Q: How does a binder hold on to a surface made mostly of oily side chains, with few charges to pair with? That is the problem at this site on a DUF1439 domain-containing protein from Pasteurellaceae, where strands and helices present leucines, valines and aromatic rings.

The target sequence is: MKFLRQCTTLLVASTAILSAKANLLSISEAEINEYLSTKLSEKVPLQDKVGVPQLFELDYNLHSLTSQIGRTDEKKVAISGVIDGILKARGKKYDASIQLNMDTTPYYDPEKGALFLKDVRLLNWSATPAKYQSELQMFLPMLADGLASFLNATPVYTLDETQMKEAMVKKFGKAIIVENGSIKLEASIF

The starting binder, a 65-residue minibinder, is: DDDDADDAGAGPALFLLPRRFRRFFRRALRELFGFTSAQINAFTRRHSAPTLRIVGLFALLVPPQ

This is the structural model for those sequences.
Amino acid sequence: MKFLRQCTTLLVASTAILSAKANLLSISEAEINEYLSTKLSEKVPLQDKVGVPQLFELDYNLHSLTSQIGRTDEKKVAISGVIDGILKARGKKYDASIQLNMDTTPYYDPEKGALFLKDVRLLNWSATPAKYQSELQMFLPMLADGLASFLNATPVYTLDETQMKEAMVKKFGKAIIVENGSIKLEASIF
Amino acid sequence: DDDDADDAGAGPALFLLPRRFRRFFRRALRELFGFTSAQINAFTRRHSAPTLRIVGLFALLVPPQ
């Protein structure tokens, strides 16, 4: 009884230590989705009202952001979202919802300390009401290709070396690896 | 080219958009929303490329005339 309890306690302690260390080097799909739903709005406006008085007003909201991490053989990151918009122009209202599904390959450049989203693709999309599908088809794929080209050359995050944790990531980090359900940073130590 | 001259005062975000979409965007602001060229240029200087994309996409829903 005492020996068995001592073995169980040691096993639990070892598991907790390994789990804490793994969390420093990886992020799960659930943690990414929590960030998308609760924290991303602090960094970028997901909802805004834009326009010029007496000419037009657009109220838009990007919501239902979710990801699937490494669920395909290509080990890509898939991102889904919905853009709702109400356009008021010339005394009329135009209300639509655009559902988007995209994927990308995250890439870490250790020399720049920078995260990129490479090979962005628009997988599919739809509009509600469906009568707007043909109009959006004229430009939505073209806009996605332009975004992909921009993101290939422009980092989405650059490590801040004045922060101790990020300076350590830049010093030791080598590559991002996408696994089924998680993303981890490959490091030069262990 | 006259189209290139129209872009001379535009904000940098506009040039992150494909040429065909940029041309549509300028026409939509002018013809659907009544912007002058100066107002178009000021609007493109004031807003980011994601905002211009969303505005242009929703402008597609407005019938001409």

A: Such surfaces generally call for a close fit that shields nonpolar atoms from water. Every structure and outcome here is a computed prediction, with no laboratory measurement behind it. Each mutant is built on the best design so far, the incumbent, and compared with it.

Q: Take Q39→S + L60→F. The binder's Q39, in helix 4, grazes target L55, while its L60, in helix 5, rests against target E135, L136 and F139. Is binding preserved?

A: No, predicted binding is greatly reduced, and the starting design stays. The mutant cannot be placed reliably on the target, so there are no new contacts to interpret. A rigid ring at position 60 might crowd the target helix, but either substitution could be responsible.

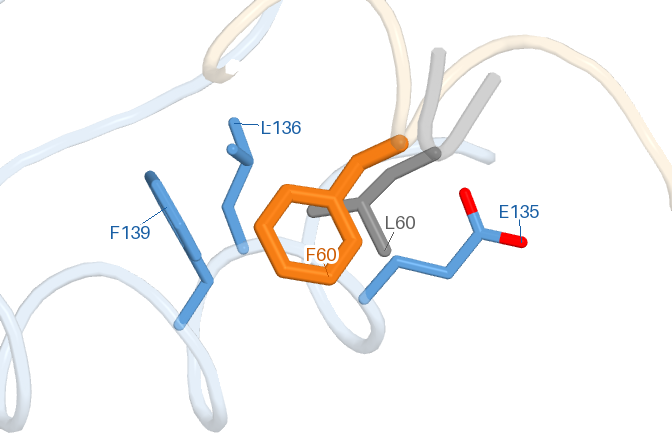
L60→F beside target E135, L136 and F139, with the old side chain in gray, the new one in orange and target residues in blue. Only one of the repeated predictions is pictured each time, with dashes for its possible hydrogen bonds; the discussion ignores those that don't recur across predictions.

Q: The binder's loop residue F35 lies against target V52, L55 and F56. Summarise the consequence of F35→A.

A: Predicted binding is essentially unaltered, and the substitution is not kept. Alanine only brushes target L55, but binder L29 now reaches target F56 and binder Q39 reaches target V52. These neighbours may make up for the missing ring.

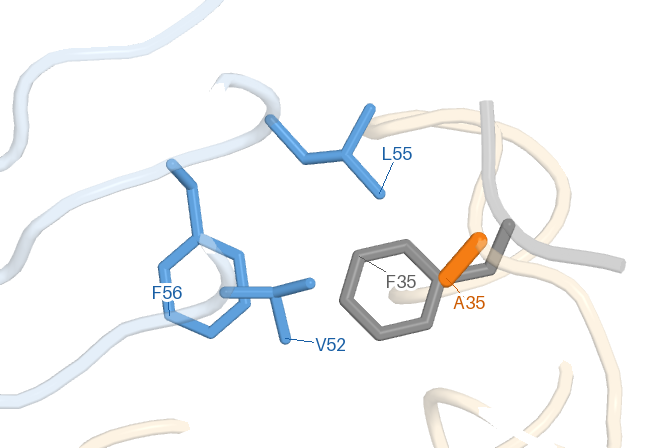
F35→A with target V52, L55 and F56.

Q: Say we put V55→F into helix 5, where the valine touches target F56 and L58. Gain, loss, or no real change?

A: A predicted loss, so valine stays. Phenylalanine meets the same target residues, while nearby contacts shift and binder F33 loses target L87. The larger side chain probably disturbs a space that valine already fills adequately.

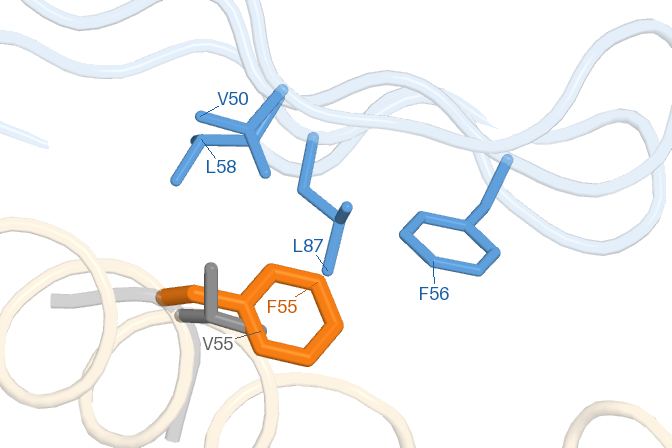
V55→F with target V50, F56, L58 and L87.

Q: Binder F15, in helix 2, has no lasting contact with the target. Does binding survive F15→R?

A: It is predicted to weaken, and F15 is retained. Arginine finds no steady partner either, so the contacts do not explain this result. An effect on the binder's own fold is one possibility.

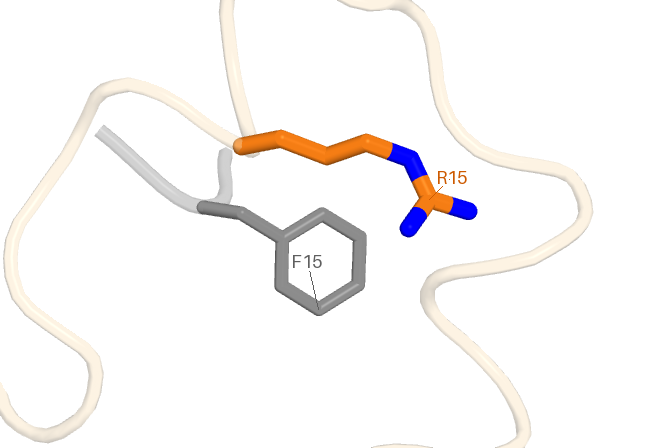
F15→R, with no target residue near enough to be drawn.

Q: What does L32→R + F35→A do to binding? The binder's L32, in helix 3, skims target R90, and its F35 covers target V52, L55 and F56.

A: Predicted binding is enhanced, and this mutant becomes the incumbent with both substitutions. R32 forms a salt bridge with target E135, while A35 hardly reaches target L55. Since F35→A alone makes little difference, the arginine is the likely source of the gain. Its long, positively charged side chain can reach one of the site's few acidic groups.

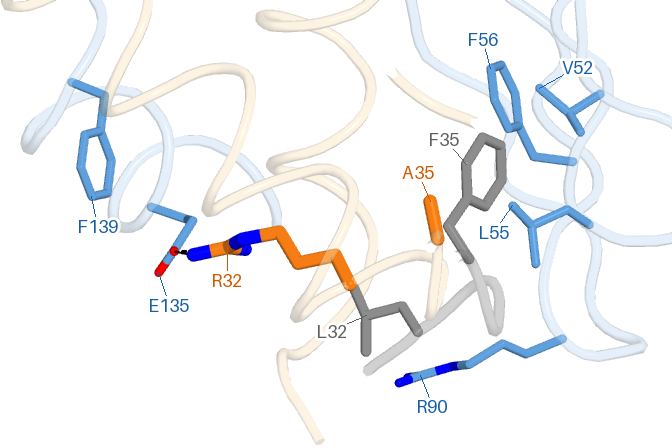
L32→R + F35→A with target V52, L55, F56, R90, E135 and F139.

Q: Suppose we introduce L17→Y, at a loop position where leucine makes no consistent target contact. Does binding rise, fall or hold?

A: It rises in the prediction, and Y17 is carried forward. The tyrosine settles against target F150, as does binder L16, and binder R53 gains a hydrogen bond to the backbone of target L143. The broad aromatic ring plausibly covers a nonpolar patch that leucine misses, helping to seat the loop.

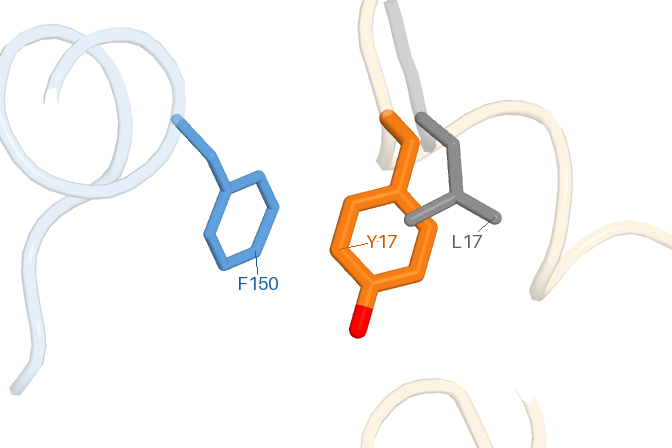
L17→Y with target F150.

Q: That R53, in binder helix 5, touches target L147 as well as bonding to the L143 backbone. Is binding preserved with R53→Y?

A: Preserved and improved, as modelled, which makes this the incumbent. Tyrosine keeps the backbone hydrogen bond and lies against both target L143 and L147. Binder Y17, P18 and F21 also gain contact with target G146. Tyrosine likely suits the spot because it can still hydrogen-bond while offering a ring, in place of a charge, to the two leucines.

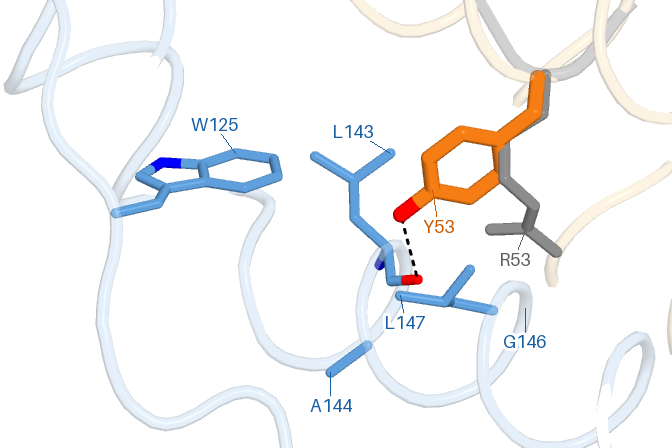
R53→Y with target W125, L143, A144, G146 and L147.

Q: In binder helix 3, R20 leans on target M142 and E31 only just reaches target R90. Sum up the effect of R20→Y + E31→D.

A: Computed binding is about the same, so neither is adopted. Y20 touches target M142, D145 and G146, with hydrogen bonds to the last two, while D31 remains marginal to target R90. Binder Y17 and F21 lose their contact with G146, so the new interactions may simply replace old ones.

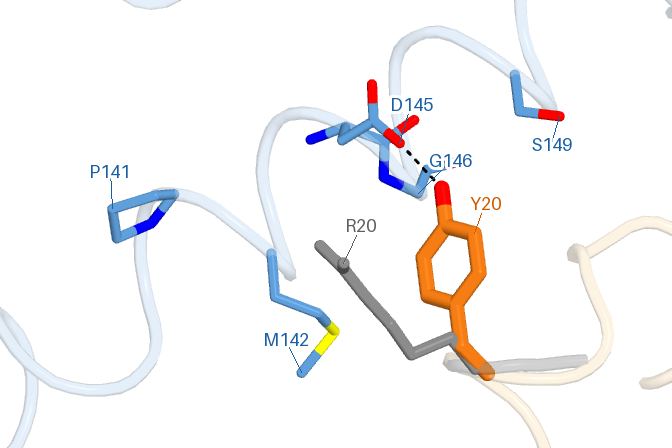
R20→Y with target P141, M142, D145, G146 and S149.

Q: Say we make A35→L, where the incumbent's alanine has only a glancing contact with target L55. Gain, loss, or neither?

A: No real change is predicted, and alanine stays. Leucine restores the contacts with target V52, L55 and F56, but binder Q39 loses V52. With phenylalanine and leucine each faring like alanine, this loop position seems to contribute little that its neighbours cannot supply.

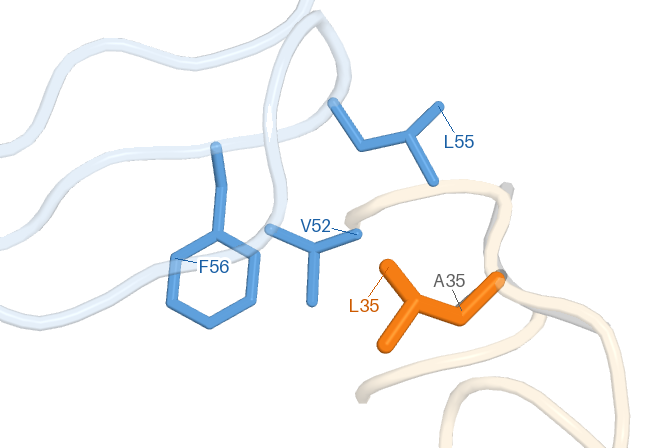
A35→L with target V52, L55 and F56.

Q: Does binding hold up in the F24→V + G34→L mutant? Binder F24, in helix 3, sits against target F139, M142 and L143, and the loop residue G34 grazes target L55.

A: Yes, it is essentially preserved in the prediction, and the incumbent stands. V24 keeps target F139 and M142 but not L143, and L34 meets target R90. Both substitutions could be harmless, or a loss from one could offset a gain from the other.

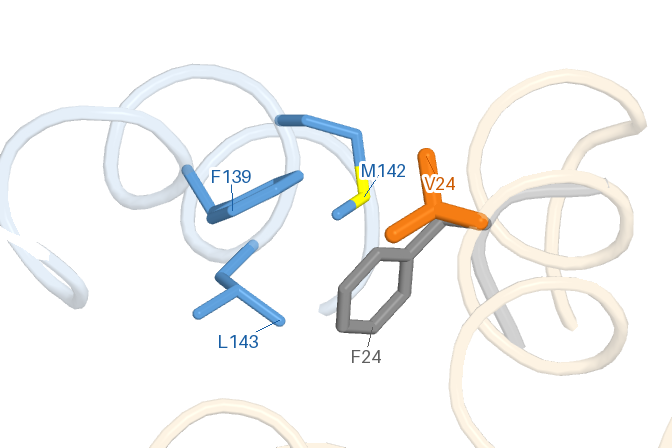
F24→V with target F139, M142 and L143.

Q: How would you summarise R20→L + P50→L? The binder's R20 contacts target M142, and its P50, in helix 5, contacts target V44 and F150.

A: Modelled binding is little altered, and the pair is set aside. L20 still touches target M142, while L50 keeps target V44 and exchanges F150 for target L62. Trading one nonpolar contact for another probably leaves the balance where it is.

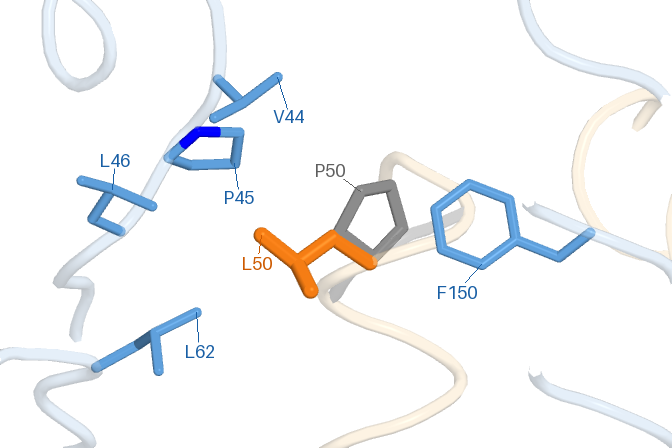
P50→L with target V44, P45, L46, L62 and F150.

Q: Suppose R20→Y goes in alone, replacing the arginine that rests on target M142. Better, worse, or much the same?

A: Much the same by prediction, so R20 remains. Tyrosine again hydrogen-bonds to the backbone of target D145 and G146, and again binder Y17 and F21 lose G146. Arginine, leucine and tyrosine all reach target M142, which suggests that some nonpolar surface is enough here.

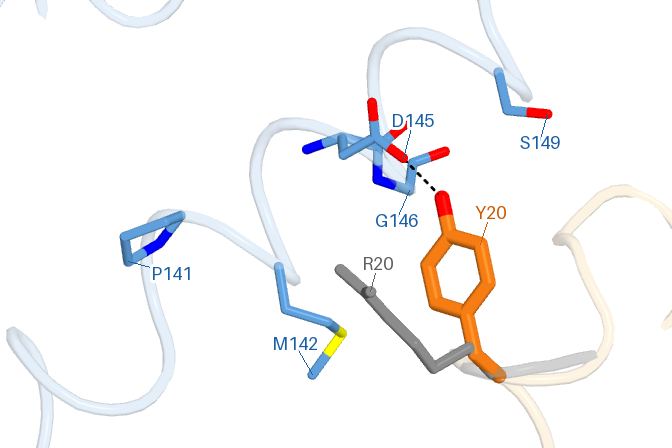
R20→Y alone, with target P141, M142, D145, G146 and S149.

Q: The incumbent's Y17 lies against target G146 and F150. Is binding maintained when Y17→F removes its hydroxyl?

A: Yes, predicted binding is essentially maintained, and tyrosine stays. Phenylalanine touches the same target residues. The advantage over leucine therefore appears to come from the aromatic ring, with little help from the hydroxyl.

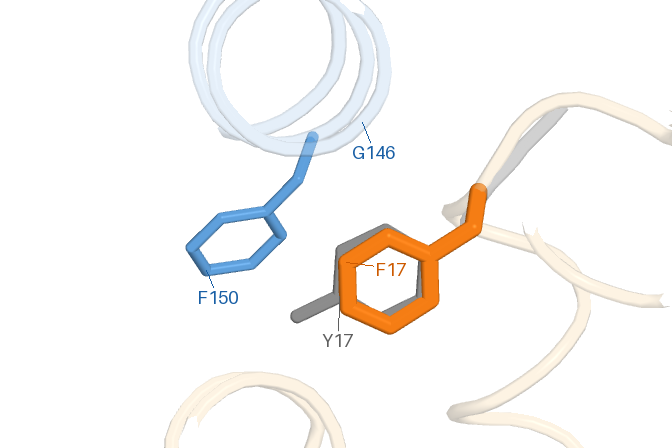
Y17→F with target G146 and F150.

Q: Binder F21, in helix 3, meets target M142 and G146. What is the consequence of F21→Q?

A: Binding is expected to be about unchanged, and F21 is kept. Glutamine holds on to target M142 and gives up G146. A polar replacement costs little, so this ring is probably not a main anchor in the incumbent.

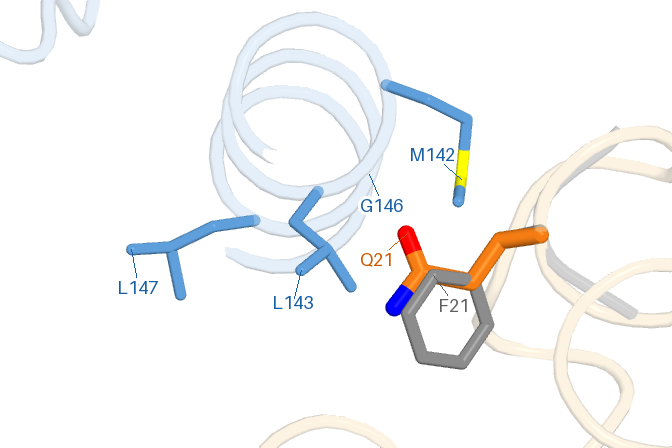
F21→Q with target M142, L143, G146 and L147.

Q: Say we build in V62→L, where the binder's loop valine touches target L87 and Y94. Gain, loss, or no real change?

A: No real change in computed binding, and valine remains. Leucine keeps target Y94 and reaches target R90 in place of L87, while binder R32 loses its backbone hydrogen bond to R90. The longer side chain seems to redistribute contacts without improving the fit.

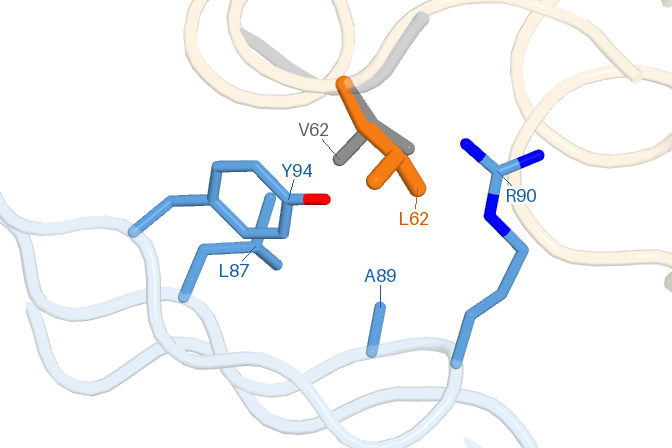
V62→L with target L87, A89, R90 and Y94.

Q: In binder helix 5, L61 nestles among target Y94, A96 and Y132. Is binding preserved with L61→F?

A: Yes, it is predicted to be essentially preserved, and the incumbent is unchanged. The ring keeps target A96 and Y132 and trades Y94 for I98. This nonpolar patch apparently has room for either side chain.

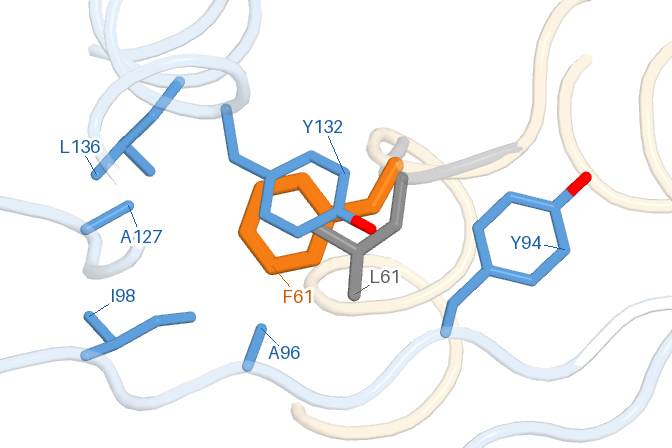
L61→F with target Y94, A96, I98, A127, Y132 and L136.

Q: Which design ranks highest overall?

A: The one carrying L17→Y + L32→R + F35→A + R53→Y. It is predicted to bind far better than the starting design, and its interface is modelled with confidence.

Its sequence is: DDDDADDAGAGPALFLYPRRFRRFFRRALRERFGATSAQINAFTRRHSAPTLYIVGLFALLVPPQ

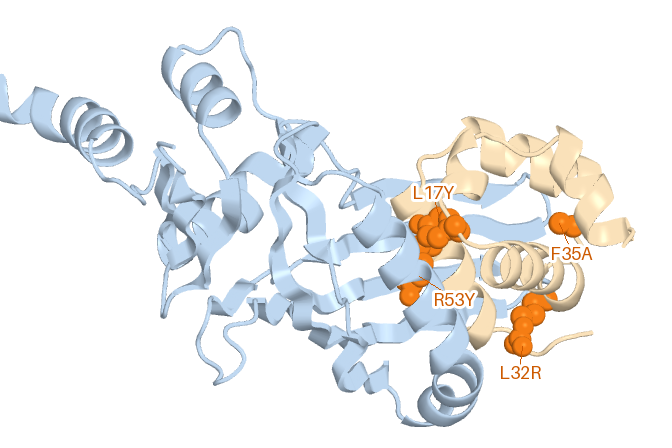
The whole final complex, with the target in pale blue, the binder in pale orange and the side chains that differ from the start as orange spheres.

Q: What does this target want from a binder?

A: The predictions favor a largely nonpolar helix 5 laid against the target's strands and helices. Binder I54, V55, L57, F58, L60 and L61 form that face, with F33 and F43 covering the area around target F56. Several of these are never varied, so their importance is inferred from contacts alone.

Around that core, the predictions favor an aromatic ring at binder position 17 against target F150, an arginine at 32 to pair with target E135, and a tyrosine at 53 that fits against target L143 and L147 while bonding to the backbone. Binder positions 20, 21, 35, 61 and 62 accept the alternatives tried, and extra contacts there bring no clear predicted benefit.

They disfavor phenylalanine in place of binder V55, arginine in place of F15 despite its lack of steady target contact, and above all Q39→S + L60→F as a pair. Even on so oily a site, added bulk seems to help only where there is both room and a partner for it.